# Fitting a nanobody to a CRM domain protein

The surface this nanobody covers belongs to a CRM domain-containing protein from Pseudomonadota. It brings together loops near both ends of the chain, parts of nearby helices and a short loop carrying an aspartate. Every effect on binding described here, like every structure, is predicted by computation rather than measured.

Target sequence: MTDTKLNTKEILELKARAHHLHPVVMVGQQGLTDAVIKETDAALTAHELIKVRVFGDDRAERIEICTALCEAVDAQLVQHIGKLLVLWRKNIEA

Starting nanobody: EVQLVESGGGLVQAGGSLRLFCAASGFTFSDYKFAWLRQAPGKRREWVAYINTVGLPRYADSVRDRFTISRDNAKNTVSLQMNSLKPEDTAIYFCAAIDRSNEIVRGDDSDIDHWGQGTQVTVSS

This is the structural model for those sequences.
Amino acid sequence: MTDTKLNTKEILELKARAHHLHPVVMVGQQGLTDAVIKETDAALTAHELIKVRVFGDDRAERIEICTALCEAVDAQLVQHIGKLLVLWRKNIEA
Amino acid sequence: EVQLVESGGGLVQAGGSLRLFCAASGFTFSDYKFAWLRQAPGKRREWVAYINTVGLPRYADSVRDRFTISRDNAKNTVSLQMNSLKPEDTAIYFCAAIDRSNEIVRGDDSDIDHWGQGTQVTVSS
């Protein structure tokens, strides 16, 4: 099977680009809702690289939310630092 | 073995509609994401529409608002409803499958794990 995941160099380039981003999606106390999924999808469509803030004090719960969000919107997790997620999703192009 | 069989192609006049179907077999359907791609004469193959494991659709700009991708997990089918067809939509349309564990990284053919044989759509003016 051919590996289609981002390589290390590509991830580093995305991390550098993401450094200056503001979070555009907030995952609040209600967790991963349909509204959050739709908002994240729209943001990825508009920007391809976004930052998401996940509220909550439990690291394990934040990791579970991150995993579920990435699957729901087909995003690659570029970086997870504390409560911030950096997500990447390439737009399909004609 | 994964098998994808397209149907529903044909000749239609501009402004008309067609619905393509893709029957999938040989795998657990819910573990796959699906796409429709097309190749017009003299052009490279391009992504048209995509639907993930939870039913979230994504579309190329050229077909947004005219095409609708859907999946039916009970029937193991993917469909593409094509409305307001234009001559530039003339192409061979391919059903494609991507394992849920694989990411769409490049936005091109290298992201696809399995292909159908294609079905011709011809839009006359």

Numbering is sequential along each chain, not by an antibody scheme. At the start, binder K33, R100 and R106 form salt bridges with target D74, E71 and E10, respectively. Each mutation is made in the binder, on the running best, and judged against it.

## 1. R58->I

Q: What does isoleucine do in place of this CDR2 arginine?

A: R58->I is predicted to bind much more weakly. The arginine lies against target R89 and I92 and hydrogen-bonds to the target K90 backbone. The mutant cannot be placed reliably, but arginine's reach and hydrogen bonding may outweigh the repulsion from target R89.

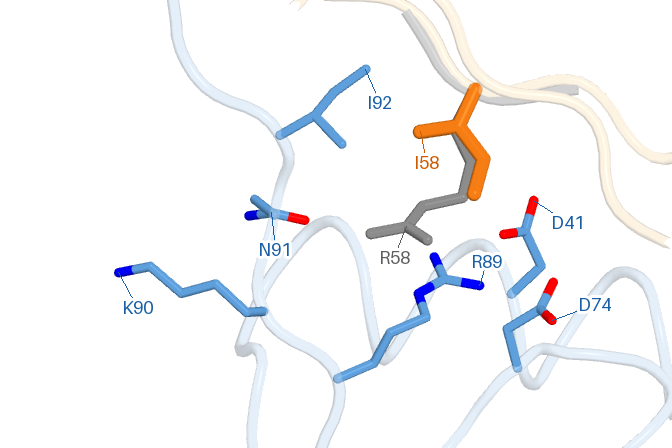
R58->I laid onto the earlier pose, with the old side chain gray, the new one orange and target residues, including R89, K90 and I92, blue. The close-ups each come from a single predicted structure, whose polar contacts are dashed; the description keeps to bonds found in a majority of the models.

## 2. E103->V

Q: What follows when a CDR3 glutamate becomes valine?

A: E103->V is predicted to bind more tightly and becomes the running best. Both side chains only graze the target around T4 and Q76, so contacts do not explain the gain. Removing negative charge near target D74 may help.

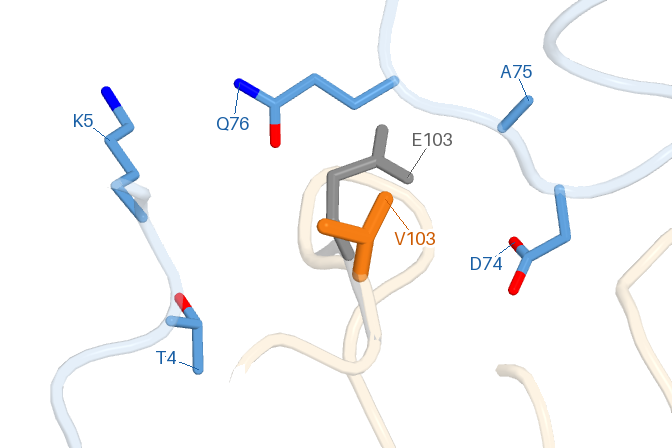
E103->V with target T4, K5, D74, A75 and Q76.

## 3. N52->T

Q: How does threonine compare with asparagine in CDR2?

A: Tighter binding is predicted for N52->T, which is carried forward. Threonine keeps the hydrogen bond to the target A72 backbone and rests against A72 instead of D74. Binder I104 gains a backbone hydrogen bond to target D74, which may offset some packing lost elsewhere.

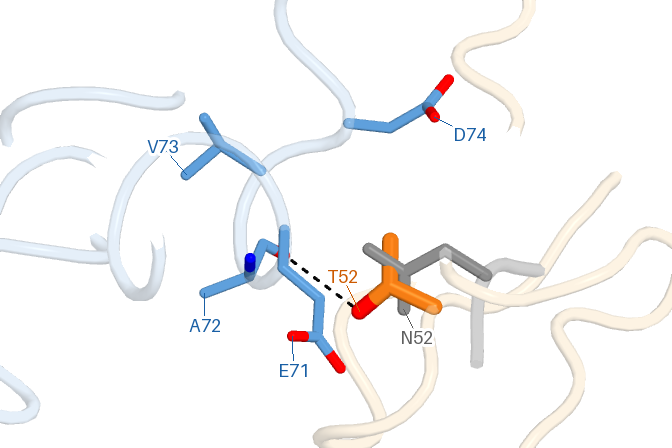
N52->T beside target E71, A72, V73 and D74.

## 4. R106->Y

Q: What happens when this CDR3 arginine becomes aromatic?

A: R106->Y is predicted to bind more weakly. Arginine makes a salt bridge with target E10 and a hydrogen bond to the target K5 backbone. Tyrosine instead leans on target I92, apparently too little compensation.

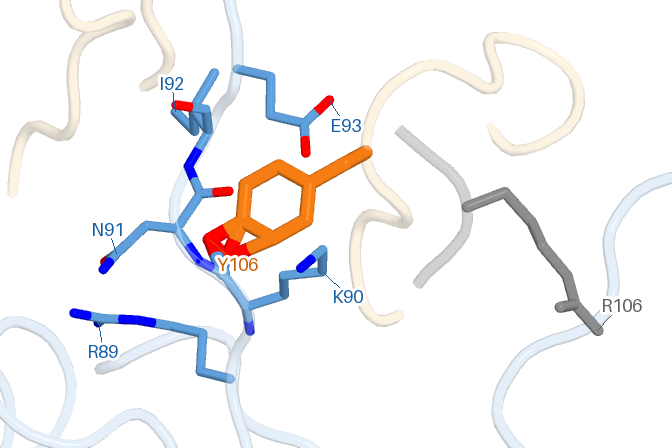
R106->Y, with the old binder laid onto the new pose, near target R89 through E93.

## 5. G107->Y

Q: What does a large ring do where CDR3 has glycine?

A: G107->Y is predicted to bind more tightly and is kept. Glycine has no lasting contact, whereas tyrosine lies along target K90, N91 and I92 and hydrogen-bonds to the K90 backbone. This added hold on the target's C-terminal loop probably explains the gain.

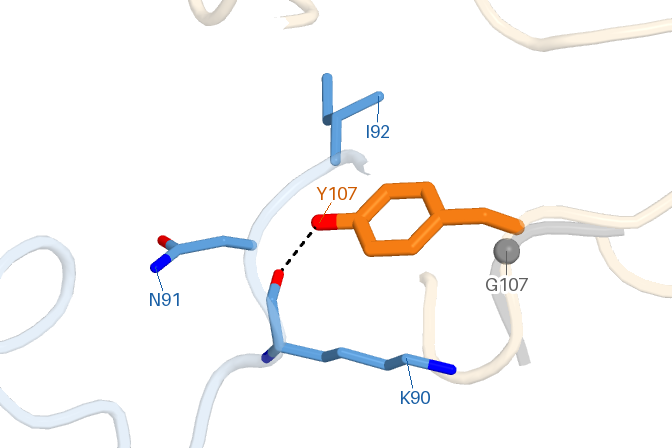
G107->Y with target K90, N91 and I92.

## 6. D111->K

Q: How does reversing this CDR3 charge affect binding?

A: The prediction for D111->K is weaker binding. Aspartate's salt bridge with target K5 gives way to simple contact with target T4. Putting a positive charge where a lysine had an acidic partner is the likely cost.

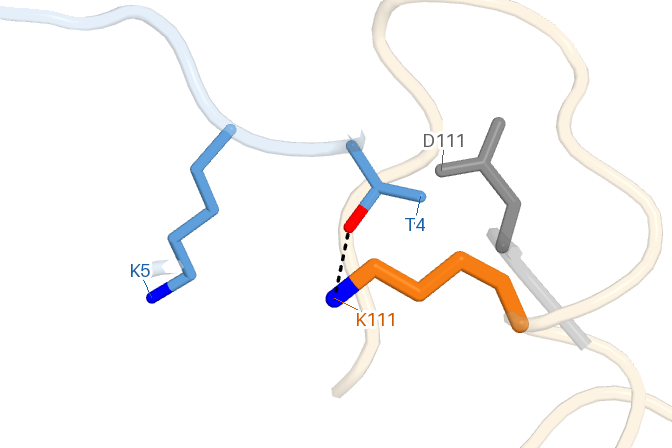
D111->K with target T4 and K5.

## 7. R58->Y

Q: How does tyrosine fare at binder position 58?

A: R58->Y is predicted to bind more weakly. It trades arginine's hydrogen bond with target N91 for bonds to target D41 and R89. Meanwhile, binder T53 loses its bond to target E71 and binder A60 leaves target I92, losses that may outweigh the local gains.

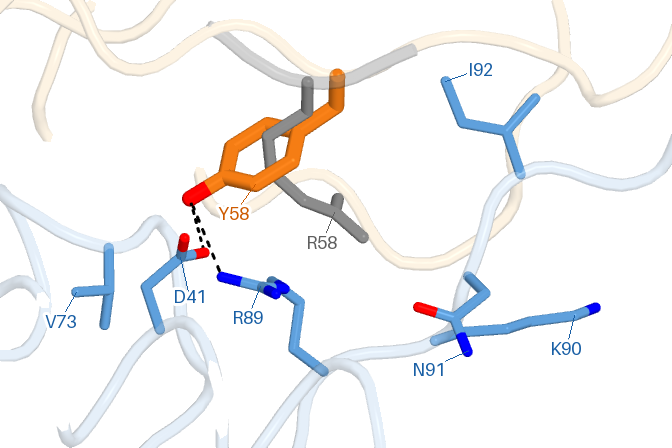
R58->Y among target D41, R89, N91 and I92.

## 8. K33->F

Q: What if the CDR1 lysine becomes phenylalanine?

A: K33->F is predicted to bind far more weakly. Lysine lies against target D74 and forms a salt bridge with it. No dependable complex emerges for the mutant, plausibly because a nonpolar ring cannot pair with that carboxylate.

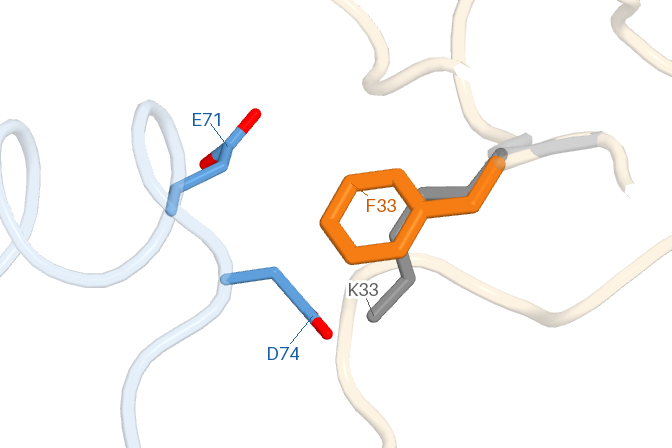
K33->F laid onto the earlier pose, with target E71 and D74.

## 9. R58->E

Q: What does a negative charge do near target R89?

A: Much weaker binding is predicted for R58->E. Although glutamate removes the meeting of like charges, the mutant has no convincing placement. As with isoleucine and tyrosine, losing arginine's long reach and hydrogen bond to the target loop, here at N91, may matter more.

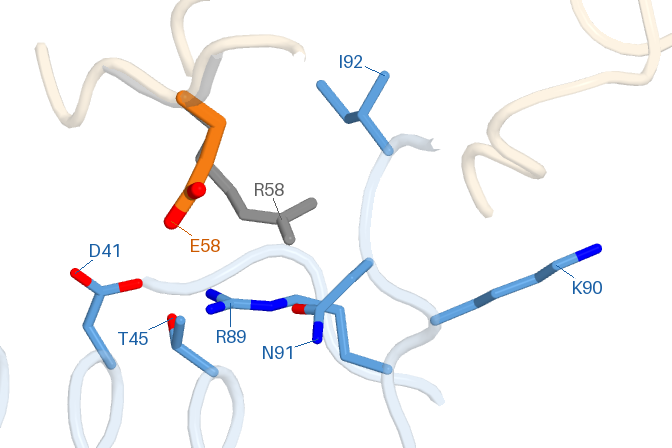
R58->E laid onto the earlier pose, near target D41, R89 and N91.

## 10. N102->R

Q: What comes of a longer, charged side chain at this CDR3 position?

A: N102->R is predicted to bind more weakly. Asparagine hydrogen-bonds to target K5, while arginine merely brushes target D74, and binder T52 loses its hold on target A72. Arginine is presumably a poorer neighbour for lysine than a neutral amide is.

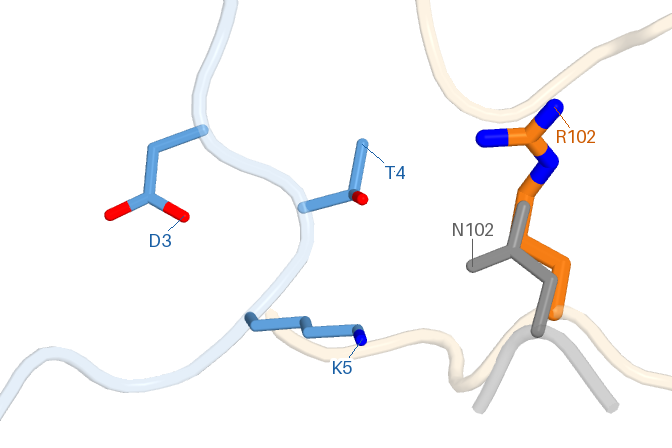
N102->R with target D3, T4 and K5.

## 11. K33->M

Q: How does methionine, shaped much like lysine, behave here?

A: K33->M is predicted to bind much more weakly, and its position on the target is uncertain. Neither methionine nor phenylalanine can form the salt bridge with target D74, which suggests that lysine's charge is what counts.

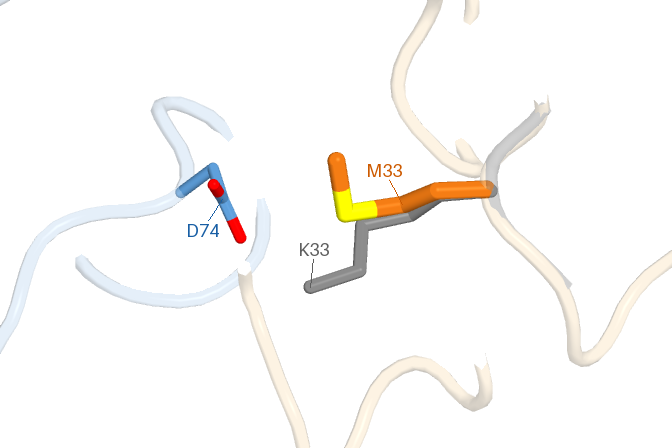
K33->M laid onto the earlier pose, with target D74.

## 12. S110->M

Q: What happens when a small CDR3 serine becomes methionine?

A: Predicted binding is far weaker with S110->M. The serine backbone hydrogen-bonds to target K5, but methionine finds no stable partner. The nanobody shifts, gaining some contacts while losing others to target E71, D74 and I92. The extra bulk may disturb the loop's shape.

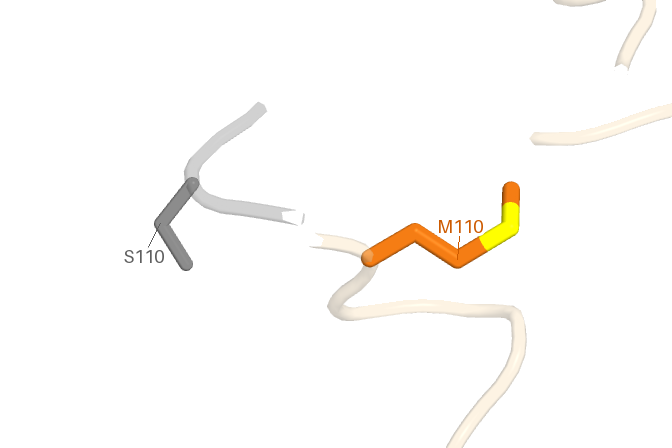
S110->M, with the old binder laid onto the new pose and no target residue near enough to draw.

## 13. I104->L

Q: What is the effect of moving one side-chain branch in CDR3?

A: I104->L is predicted to bind more weakly. Isoleucine sits against target D74 and bonds to it through the backbone, whereas leucine hardly reaches it. Branching close to the backbone may help hold this segment in place.

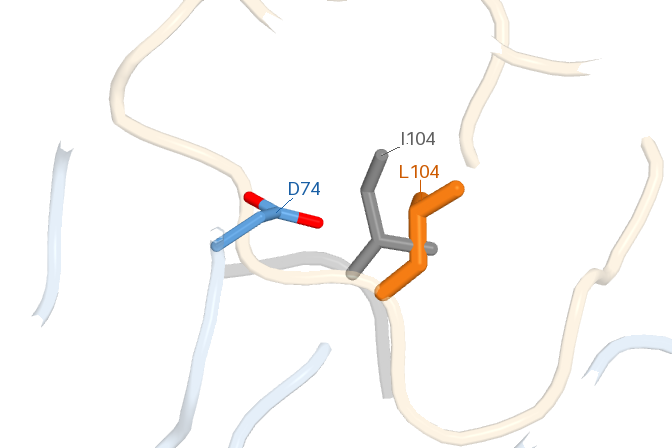
I104->L with target D74.

## 14. I104->K

Q: What does lysine do here, next to target D74?

A: I104->K is predicted to bind far more weakly. No trustworthy arrangement is found, so its contacts are unknown. An opposite charge seems no substitute for isoleucine's fit and backbone bond to target D74.

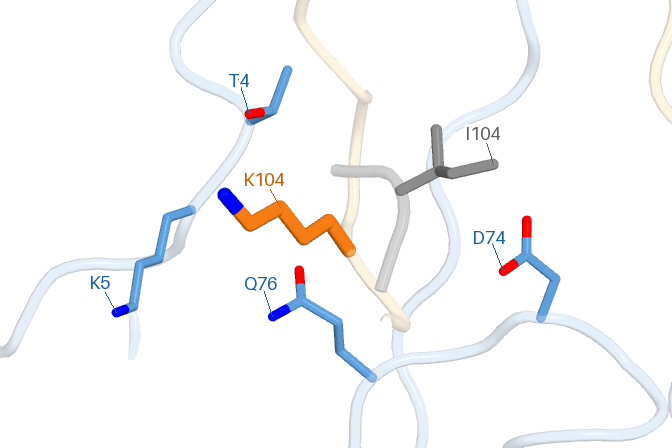
I104->K near target T4, K5, D74 and Q76.

## 15. I104->H

Q: How does histidine fare at the same position?

A: For I104->H, the prediction is again much weaker binding. Histidine meets target K5 and Q76 and gives up both the packing and the backbone bond to target D74. All three replacements point to a need for isoleucine's shape.

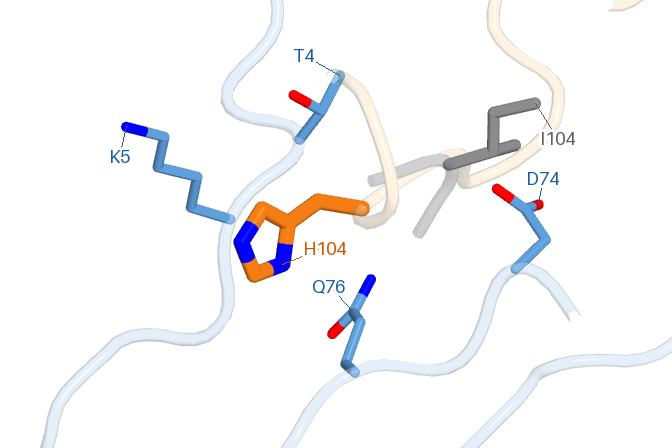
I104->H near target T4, K5, D74 and Q76.

## 16. L56->Y

Q: What follows when a CDR2 leucine becomes tyrosine?

A: L56->Y is predicted to bind much more weakly. Leucine nestles against target D41 and V73. Tyrosine adds a hydrogen bond to D41 but loses V73, suggesting that compact nonpolar packing is worth more here.

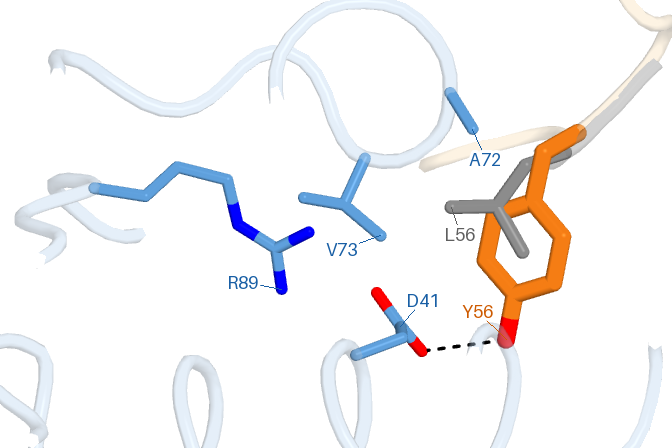
L56->Y with target D41, A72, V73 and R89.

## 17. Y107->Q

Q: How does glutamine compare with the tyrosine introduced earlier?

A: Y107->Q is predicted to bind more tightly and becomes the running best. Glutamine drops the contact with target N91 but retains target I92 and K90, including the backbone bond. Binder R58 and R106 both gain hydrogen bonds to target K90, perhaps because the slimmer side chain lets them settle closer.

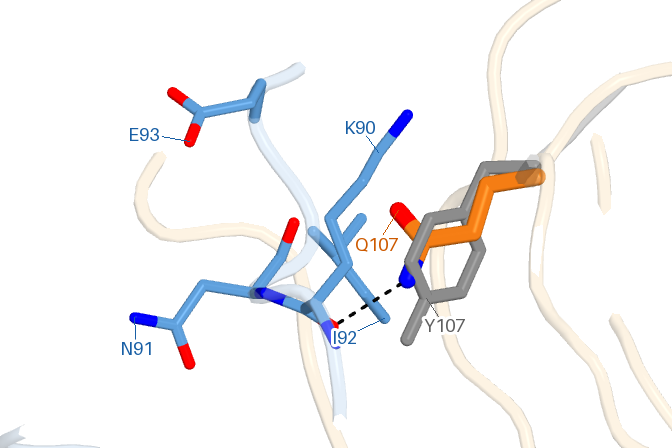
Y107->Q with target K90, N91, I92 and E93.

## 18. T52->N

Q: What does restoring asparagine do in this new setting?

A: T52->N is predicted to bind more weakly, so threonine stays. Asparagine keeps the bond to the target A72 backbone and adds one to target D74, but binder I104 loses its D74 contacts. This mirrors mutant 3 and suggests that binder N52 and I104 compete for the aspartate.

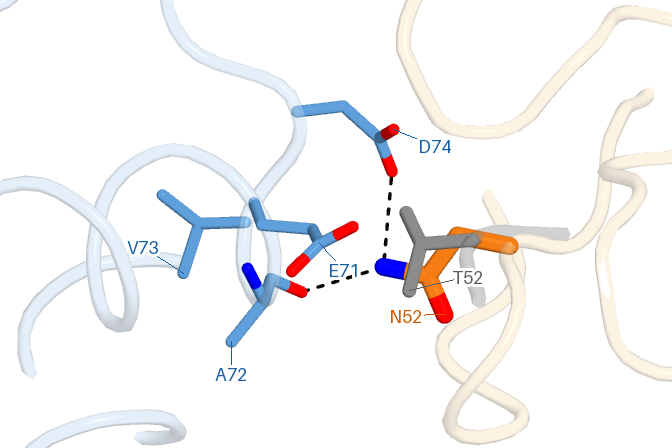
T52->N beside target E71, A72, V73 and D74.

## The final design

The overall best is mutant 17, which carries N52->T + E103->V + G107->Q relative to the start. It is predicted to bind much more tightly than the starting nanobody, and its interface is modelled with confidence.

Final nanobody: EVQLVESGGGLVQAGGSLRLFCAASGFTFSDYKFAWLRQAPGKRREWVAYITTVGLPRYADSVRDRFTISRDNAKNTVSLQMNSLKPEDTAIYFCAAIDRSNVIVRQDDSDIDHWGQGTQVTVSS

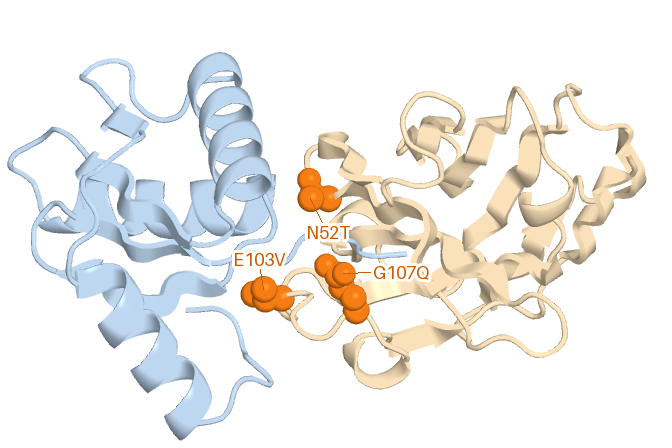
The final complex, with the target pale blue, the binder pale orange and side chains that differ from the start as orange spheres.

## What this target wants

The predictions favor a precise arrangement around target D74: binder K33 supplies the positive charge, I104 supplies packing and a backbone hydrogen bond, and T52 sits beside them on target A72. Nearby, they prefer valine to glutamate at binder position 103, and leucine to tyrosine at 56.

At the target's N-terminal end, they favor binder R106 paired with target E10, an acidic binder D111 paired with target K5, and small polar residues at binder positions 102 and 110. Along the target's C-terminal loop, they favor binder R58 and a side chain at 107 that bonds to the target K90 backbone, with glutamine ahead of tyrosine.

The changes to avoid, by these predictions, are breaking those salt bridges, adding bulk at binder positions 56, 102 or 110, and replacing binder R58 or I104, even with a charge that looks complementary.